Interviewer: The target is the ATP-dependent Clp protease adapter protein ClpS from a Deltaproteobacteria bacterium: MQMASGGKKDNNRRDGERKEGIGVLEREKVNTKRPKLYRVILHNDDYTTQEFVTHVLVLFFHKSPTEAAHLMLQAHMTGIATIGVYTKDIAESKVNKVMDYARENEHPLLLSMEPDE

The starting antibody Fv, with heavy (HC) and light (LC) chains each numbered sequentially, is: VH: DVQLQESGPSLVKPSQTLSLTCSVTGDSIRNNVWSWIRKFPGNRLEYMGFVLRNGDTRYNPSLKSRISITRDTSKNQYYLDLNSVTTEDTATYYCANHGGRYWGQGTLVTVSA VL: DIVLTQSPATLSVTPGNSVSLSCRASQSVSTALHWYQQKSHESPRLLIKYATTSVSGIPSRFSGSGSGTDFTLSINSVETEDFGMYFCQQLFLLPFTFGGGTKLEIK

Folding the sequences together gives this model.
């Protein structure tokens, strides 16, 4: 989310429900479908250091050090942790950037995405 | 040395629930993330889902309404339940760890009237 | 879902020669791609993880390259034990889809 594109004209989101009425309330409420959202998933591995994981979470996902440590520990304890929820393009951009950064620093860190349903 | 072995019926009737067991030896099931994968006739592989160390699950969205993956840590086993099967669920079913290093030998399940 | 297209579908090779197997993704999967070998009546065997990373116990003649959408598995000096099916799998977006496979066979 904090990595959204730089346009000031985006994000005219108005949550709509089915009960908002078809065609009758169009002027009062924008009938919008919510954008499909994706979870970015941190995977545990035996080789990526805890310090590198927390560094990545702070740098690329803007987590506080405390939040980053919690997510790192959750991934270690359960096998995965959800880092955040984003639109598809933002999630893909973040995963690509972090994966490239990890490889440049010789860490086998894996991030993946899944629909937030 | 970690070893996985699938077990369960080889024949299931349409509309029934397909139930399989994966028995794990050589490590505690609590120490890994475990998956089910299936291979259809014609060599198409499909990732079905996985169960985390804390018992939480993630599923292939195409199966989400029909699939359940559970485990019993006291028996060192994890399970697949696939509800409301059709002949299109005929496949060889594999258990594996999430990382893909360890696989069972696979078990063919045929769905037929 | 991300589609992985493997080519060629069948590759005939004389033992001792080198080959390359292609996996192309319908969108970028970064380096989140694994390669497996599966021989008849056997389970898949992990050969390469994360596009390029060697797996312990796999002969060094197997190597992987690529990132994004185009990936290659290379087998330097194919041996008779290498014949069988090869699959790629992406781990970028659930569901973690597989390619349709390449059959490596003796020429």
């Amino acid at each position: 989310m904090q990595m959204a594109s730089g346009g000031k004209k985006d994000n005219n989101r108005r949550d709509g429900e089915r009960k908002e009425g078809i065609g009758v309330l169009e002027r009062e409420k924008v009938n919008t479908k919510r954008p499909k959202l994706y979870r970015v998933i941190l995977h545990n591995d035996d080789y990526t250091t805890q310090e590198f994981v927390t560094h990545v979470l702070v740098l690329f996902f803007h987590k506080s050090p405390t939040e980053a440590a919690h997510l790192m520990l959750q991934a270690h304890m359960t096998g995965i942790a959800t880092i955040g929820v984003y639109t598809k393009d933002i999630a893909e951009s973040k995963v690509n950037k972090v994966m490239d950064y990890a490889r440049e620093n010789e860490h086998p860190l894996l991030l993946s995405m899944e629909p937030d349903e | 040395d970690v070893q996985l072995q699938e077990s369960g019926p080889s024949l299931v009737k349409p509309s029934q629930t397909l139930s399989l067991t994966c028995s794990v030896t050589g490590d505690s099931i609590r120490n890994n993330v475990w998956s089910w994968i299936r291979k259809f006739p014609g060599n198409r592989l499909e990732y079905m889902g996985f169960v985390l160390r804390n018992g939480d699950t993630r599923y292939n969205p195409s199966l989400k309404s029909r699939i359940s993956i559970t485990r019993d840590t006291s028996k060192n086993q994890y399970y697949l339940d696939l509800n409301s099967v059709t002949t299109e669920d005929t496949a060889t079913y594999y258990c594996a760890n999430h990382g893909g290093r360890y696989w069972g030998q696979g078990t063919l399940v045929t769905v037929s009237a | 879902d991300i589609v992985l297209t493997q080519s060629p579908a069948t590759l005939s090779v004389t033992p001792g020669n080198s080959v390359s197997l292609s996996c192309r993704a319908s969108q970028s999967v970064s380096t989140a791609l694994h390669w497996y070998q599966q021989k008849s009546h056997e389970s898949p065997r992990l050969l390469i993880k994360y596009a390029t990373t060697s797996v312990s116990g796999i002969p060094s003649r197997f190597s992987g390259s690529g990132s994004g959408t185009d990936f290659t598995l290379s087998i330097n000096s194919v041996e008779t034990e290498d014949f069988g099916m090869y699959f790629c799998q992406q781990l970028f977006l659930l569901p973690f889809t597989f390619g349709g496979g390449t059959k490596l066979e003796i020429k």

Designer: Every structure and binding effect discussed here is computed, not measured.

Interviewer: What does LC F96Y do in CDR-L3?

Designer: Predicted binding is essentially unchanged. Phe96 rests against target Ser112, and tyrosine hydrogen-bonds to it instead. The bond may only repay the cost of taking a hydroxyl out of water. The starting design remains the template.

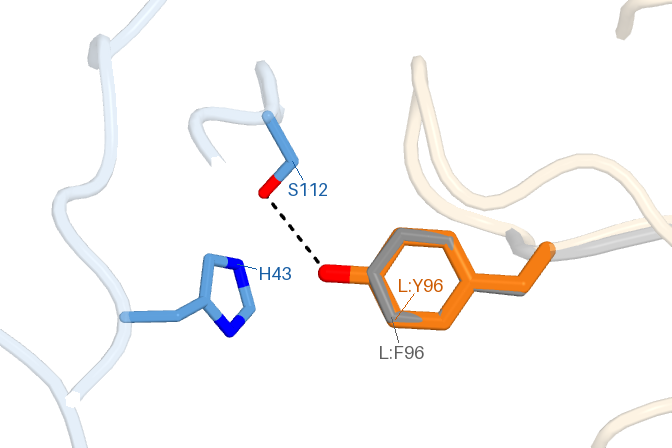
LC F96Y near target His43 and Ser112, with the old side chain gray, the new one orange and target residues blue. The close-ups each come from a single predicted structure, whose polar contacts are dashed; the text follows the consensus of the predictions, so the two can differ.

Interviewer: And LC T53I, in CDR-L2?

Designer: Predicted binding is stronger. Threonine has no consistent target contact, whereas isoleucine reaches Pro108 in a target loop. Its larger, nonpolar side chain probably suits the proline ring. This variant becomes the template.

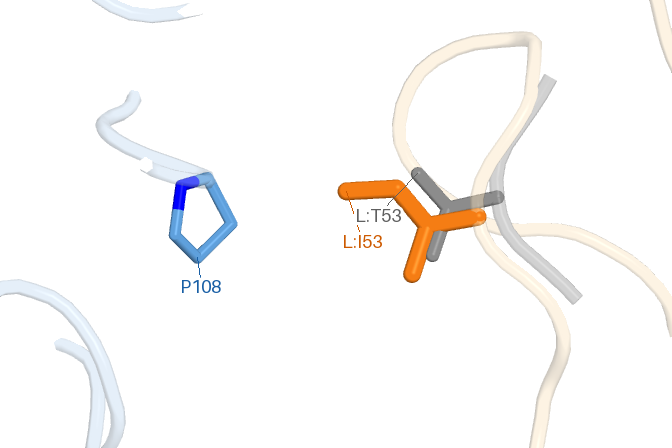
LC T53I with target Pro108.

Interviewer: How does HC L52F fare in CDR-H2?

Designer: It makes predicted binding much weaker. Leu52 lies against Ile80 on a target strand, but with phenylalanine the complex cannot be modelled reliably. A rigid ring may not fit there. Leucine stays.

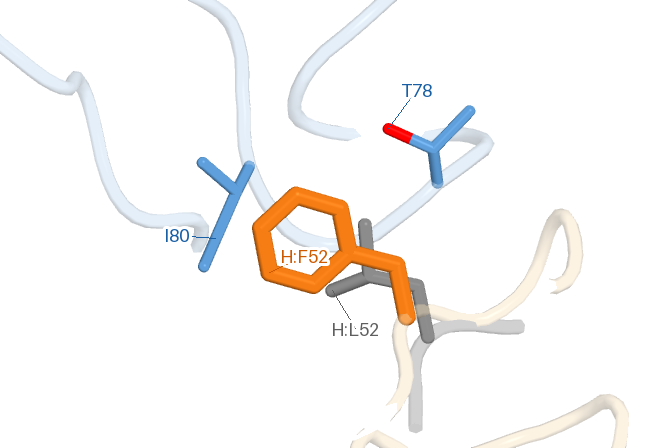
HC L52F near target Thr78 and Ile80.

Interviewer: What about LC L94E, in CDR-L3?

Designer: Predicted binding is far weaker, and the placement becomes uncertain. Leu94 makes a backbone hydrogen bond with target Met113 and leans on target Glu114. Glutamate would put one negative charge beside another, a plausible cause. The template stands.

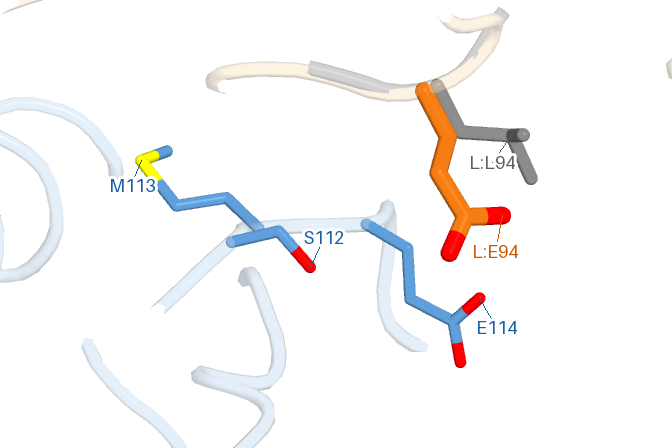
LC L94E near target Ser112, Met113 and Glu114.

Interviewer: And LC L91G, in the same loop?

Designer: The result is much weaker predicted binding. Leu91 touches target Leu110, and the glycine variant has no dependable bound structure. Removing the side chain probably sacrifices a hydrophobic contact and loosens the loop, so Leu91 is kept.

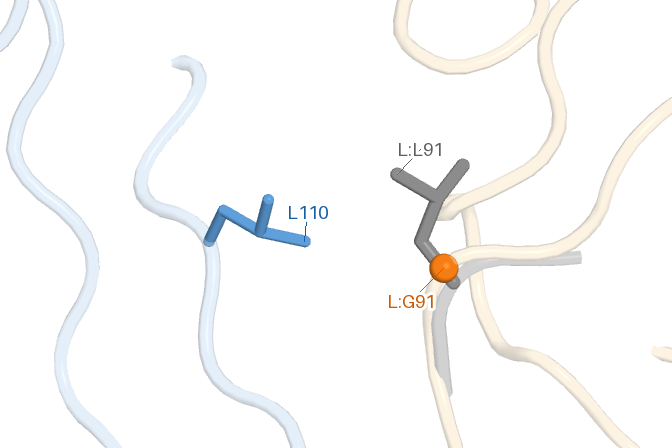
LC L91G with target Leu110.

Interviewer: What happens with LC Y50F, in CDR-L2?

Designer: Predicted binding hardly moves. Either ring sits against target Pro108 and Leu110, which suggests the hydroxyl contributes little in this template. Tyrosine stays.

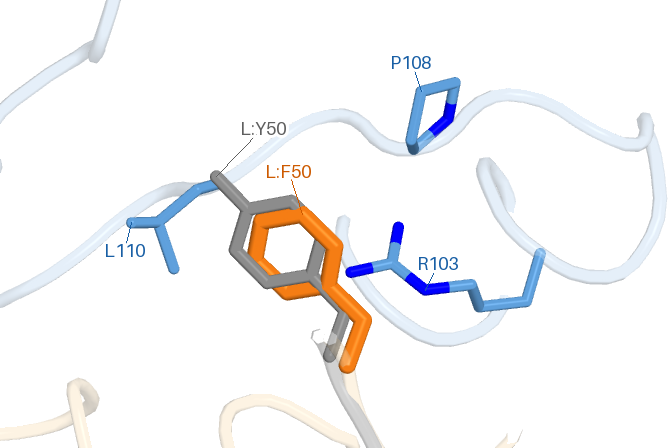
LC Y50F near target Arg103, Pro108 and Leu110.

Interviewer: How about LC L93F/F96L?

Designer: Together they leave predicted binding far weaker. In the template, Leu93 contacts target Tyr38 and Met113, while Phe96 meets target Ser112. The variant cannot be positioned with confidence. Crowding at 93 or a gap at 96 could be responsible, and neither substitution is retained.

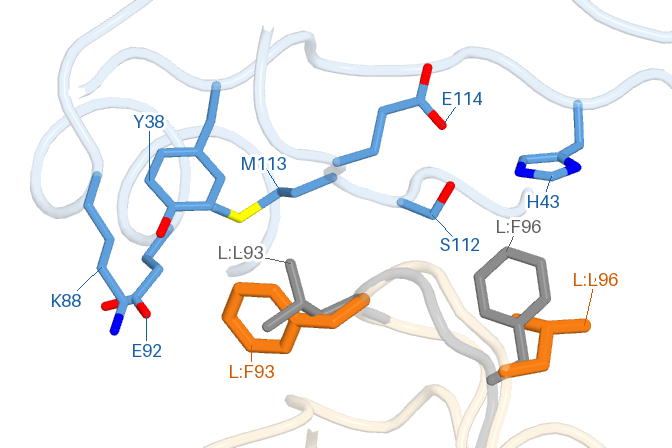
LC L93F/F96L near target Tyr38, His43, Ser112 and Met113.

Interviewer: What comes of HC R53Y, in CDR-H2?

Designer: Predicted binding becomes much weaker. Arg53 hydrogen-bonds to the backbone of target His76, lies along target Met77 and Thr78, and makes a backbone-to-backbone bond with Thr78. Tyrosine yields no trustworthy complex, perhaps because a stiff ring cannot follow this helix end as a flexible, positive side chain can. The template is unchanged.

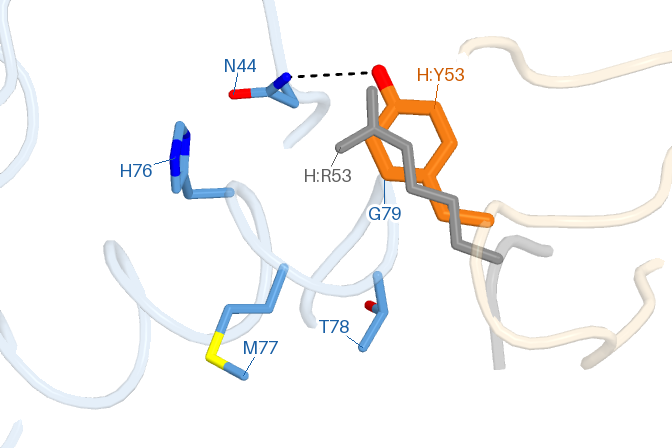
HC R53Y near target His76, Met77 and Thr78.

Interviewer: And HC L52Y?

Designer: Here predicted binding is far weaker. Tyrosine still touches target Ile80, and HC Arg58 gains a packing contact with target Glu114, so the contacts don't explain the loss. Taken with the phenylalanine result, it suggests rings fit poorly here. We keep leucine.

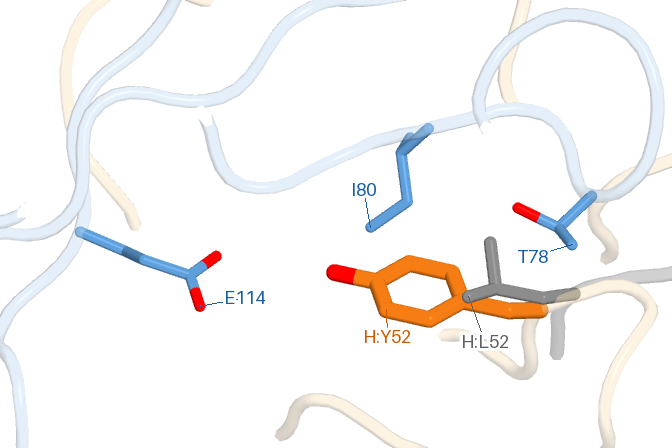
HC L52Y near target Thr78, Ile80 and Glu114.

Interviewer: What is the effect of LC F92T/L93T?

Designer: Much weaker predicted binding, with no clear docking arrangement. Phe92 normally covers target Glu92, Val95 and Met113, and its backbone bonds to that of Met113. Leu93 adjoins target Tyr38 and Met113. Small, polar threonines probably cover this largely hydrophobic patch poorly, though the blame cannot be divided. Both are discarded.

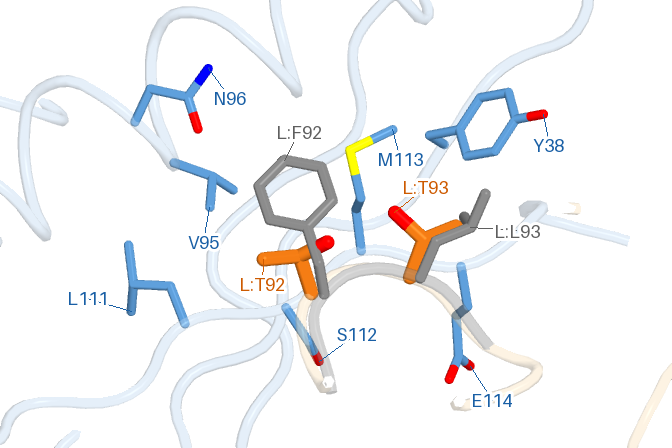
LC F92T/L93T near target Tyr38, Val95 and Met113.

Interviewer: Where does LC I53L leave us?

Designer: With about the same predicted binding. Leucine meets target Pro108 as isoleucine does, and HC Arg58 picks up a contact with target Ile80. Nonpolar bulk seems to matter more than branching. Isoleucine remains in the template.

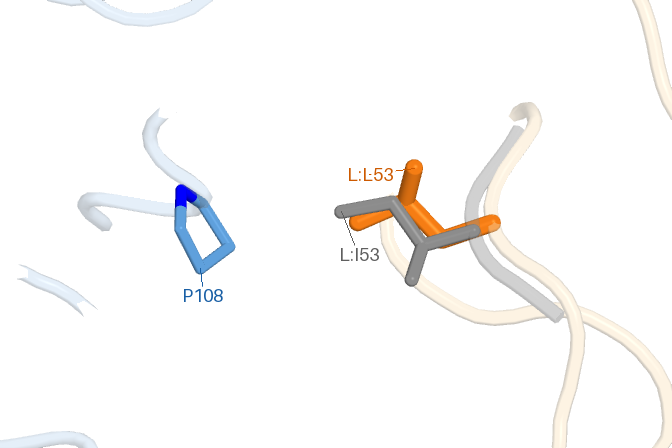
LC I53L with target Pro108.

Interviewer: And LC F92L?

Designer: Predicted binding is weaker. Leucine preserves the contacts with target Val95 and Met113, including the backbone bond, but loses target Glu92, and the antibody shifts position. The broader ring apparently fills the space between helix and strand better, so Phe92 stays.

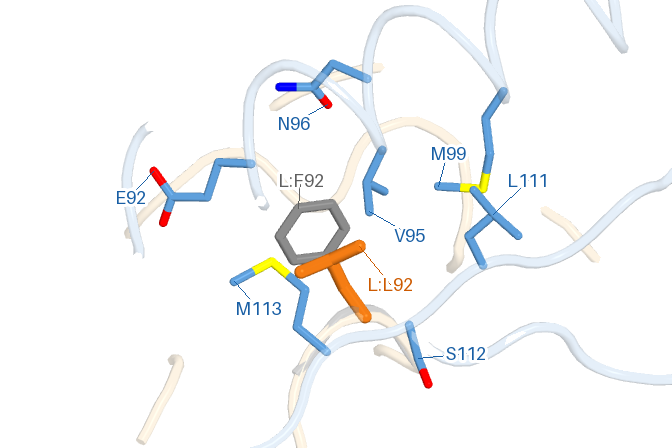
LC F92L near target Glu92, Val95 and Met113.

Interviewer: What about LC S30G/F92W?

Designer: That pair gives far weaker predicted binding. Ser30, in CDR-L1, touches target Met99, and Phe92 occupies the patch around target Val95 and Met113. The variant's bound structure is uncertain. Tryptophan could be too large, or glycine could loosen CDR-L1. Neither is adopted.

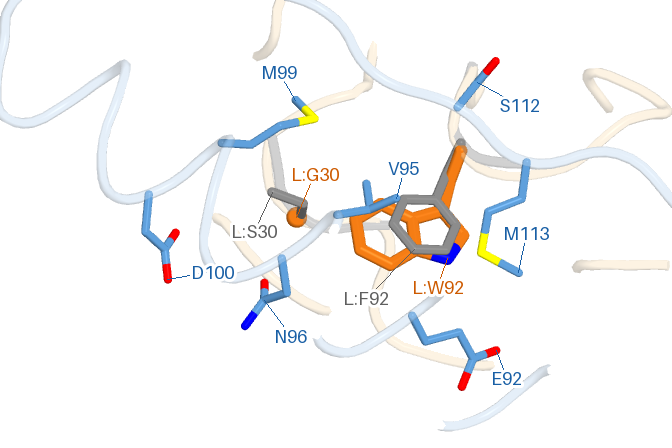
LC S30G/F92W near target Val95, Met99 and Met113.

Interviewer: How does HC I29V/R53K turn out?

Designer: Predicted binding comes out stronger. Position 29, in CDR-H1, has no lasting target contact with either residue. Lys53 keeps arginine's charge and its contacts with target His76, Met77 and Thr78, while HC Arg58 gains a contact with target Ile80. That doesn't clearly explain the improvement, and neither substitution can be credited alone. Both enter the template.

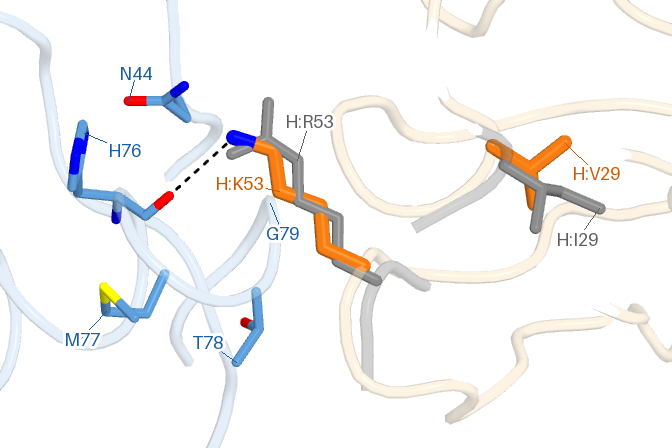
HC I29V/R53K with target His76, Met77 and Thr78.

Interviewer: What does LC T31E do in CDR-L1?

Designer: It makes predicted binding weaker. Threonine only grazes target Met99 and Arg103. Glutamate lies against Arg103 but also comes close to target Asp100, and repulsion between the acids probably outweighs any benefit. Thr31 stays.

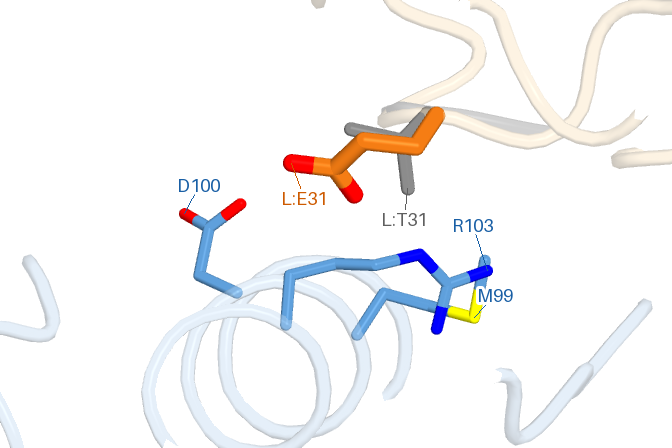
LC T31E near target Met99, Asp100 and Arg103.

Interviewer: And LC F96W?

Designer: Predicted binding is stronger with tryptophan. It trades phenylalanine's contact with target Ser112 for contacts with target His43 and Leu110, while HC Arg58 loses touch with target Ile80. The larger ring system probably covers surface that neither phenylalanine nor tyrosine reaches. This is the new template.

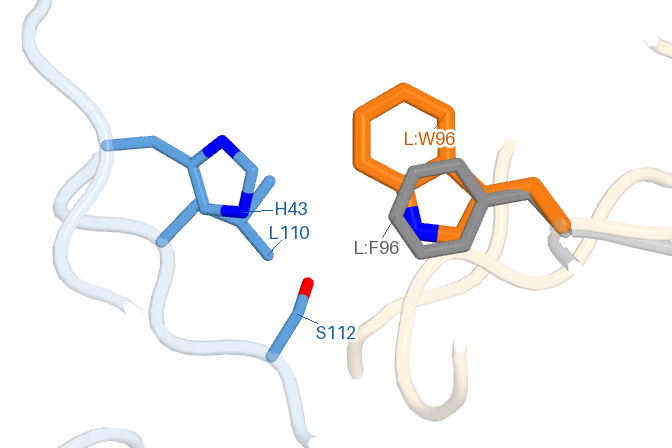
LC F96W near target His43, Leu110 and Ser112.

Interviewer: What happens with HC L52Y/LC I53P?

Designer: Predicted binding is much weaker. Tyr52 still meets target Ile80. LC Ile53 only brushes target Arg103 in this template, and proline has no consistent contact. HC His98 gains a contact with target His43, and LC Tyr50 a hydrogen bond to the backbone of target Pro108, so the contacts don't account for the drop. HC L52Y is damaging alone in an earlier template, but proline's share is unknown. Neither carries forward.

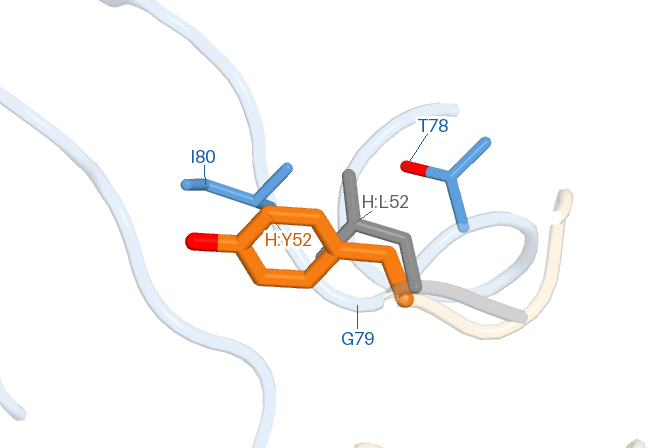
HC L52Y near target Thr78, Gly79 and Ile80.

Interviewer: And LC L93N?

Designer: Asparagine leaves predicted binding far weaker. Leucine nestles against target Tyr38 and Met113, whereas asparagine loses Tyr38 and scarcely reaches Met113. A polar amide seems a poor match for these hydrophobic neighbors. Leu93 stays.

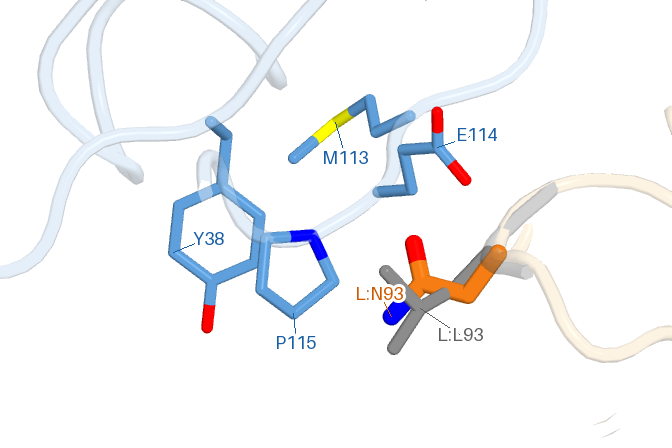
LC L93N near target Tyr38 and Met113.

Interviewer: Which design is best overall?

Designer: The one combining HC I29V/R53K with LC T53I/F96W. Its predicted binding is much stronger than the starting design's, and its interface is modelled with confidence.

Its sequence is: VH: DVQLQESGPSLVKPSQTLSLTCSVTGDSVRNNVWSWIRKFPGNRLEYMGFVLKNGDTRYNPSLKSRISITRDTSKNQYYLDLNSVTTEDTATYYCANHGGRYWGQGTLVTVSA VL: DIVLTQSPATLSVTPGNSVSLSCRASQSVSTALHWYQQKSHESPRLLIKYATISVSGIPSRFSGSGSGTDFTLSINSVETEDFGMYFCQQLFLLPWTFGGGTKLEIK

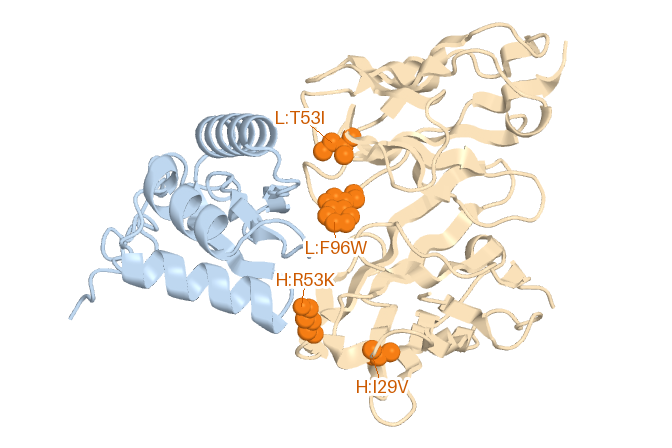
The whole final complex, with the target pale blue, the binder pale orange and side chains that differ from the start as orange spheres.

Interviewer: What does this target want from a binder?

Designer: The predictions favor a hydrophobic CDR-L3 laid along the target's Leu110 to Glu114 stretch. LC Leu91 meets Leu110, LC Phe92 covers Val95 and Met113, and LC Leu93 joins Tyr38 and Met113. LC Phe92 and Leu94 also make backbone bonds with Met113. LC position 96 does best with tryptophan, which reaches target His43 and Leu110.

Around target Pro108, either tyrosine or phenylalanine serves at LC 50. Isoleucine or leucine is favored at LC 53, although that contact does not persist in the final model.

In CDR-H2, the predictions favor leucine at HC 52 against target Ile80, and a flexible, positive residue at HC 53 beside target His76 to Thr78. HC Arg58 forms a salt bridge with target Glu114, though no variant tests it.

They disfavor phenylalanine or tyrosine at HC 52, tyrosine at HC 53, smaller or polar residues at LC 91 to 93, and glutamate at LC 31 or 94, near the target's own acidic Asp100 and Glu114.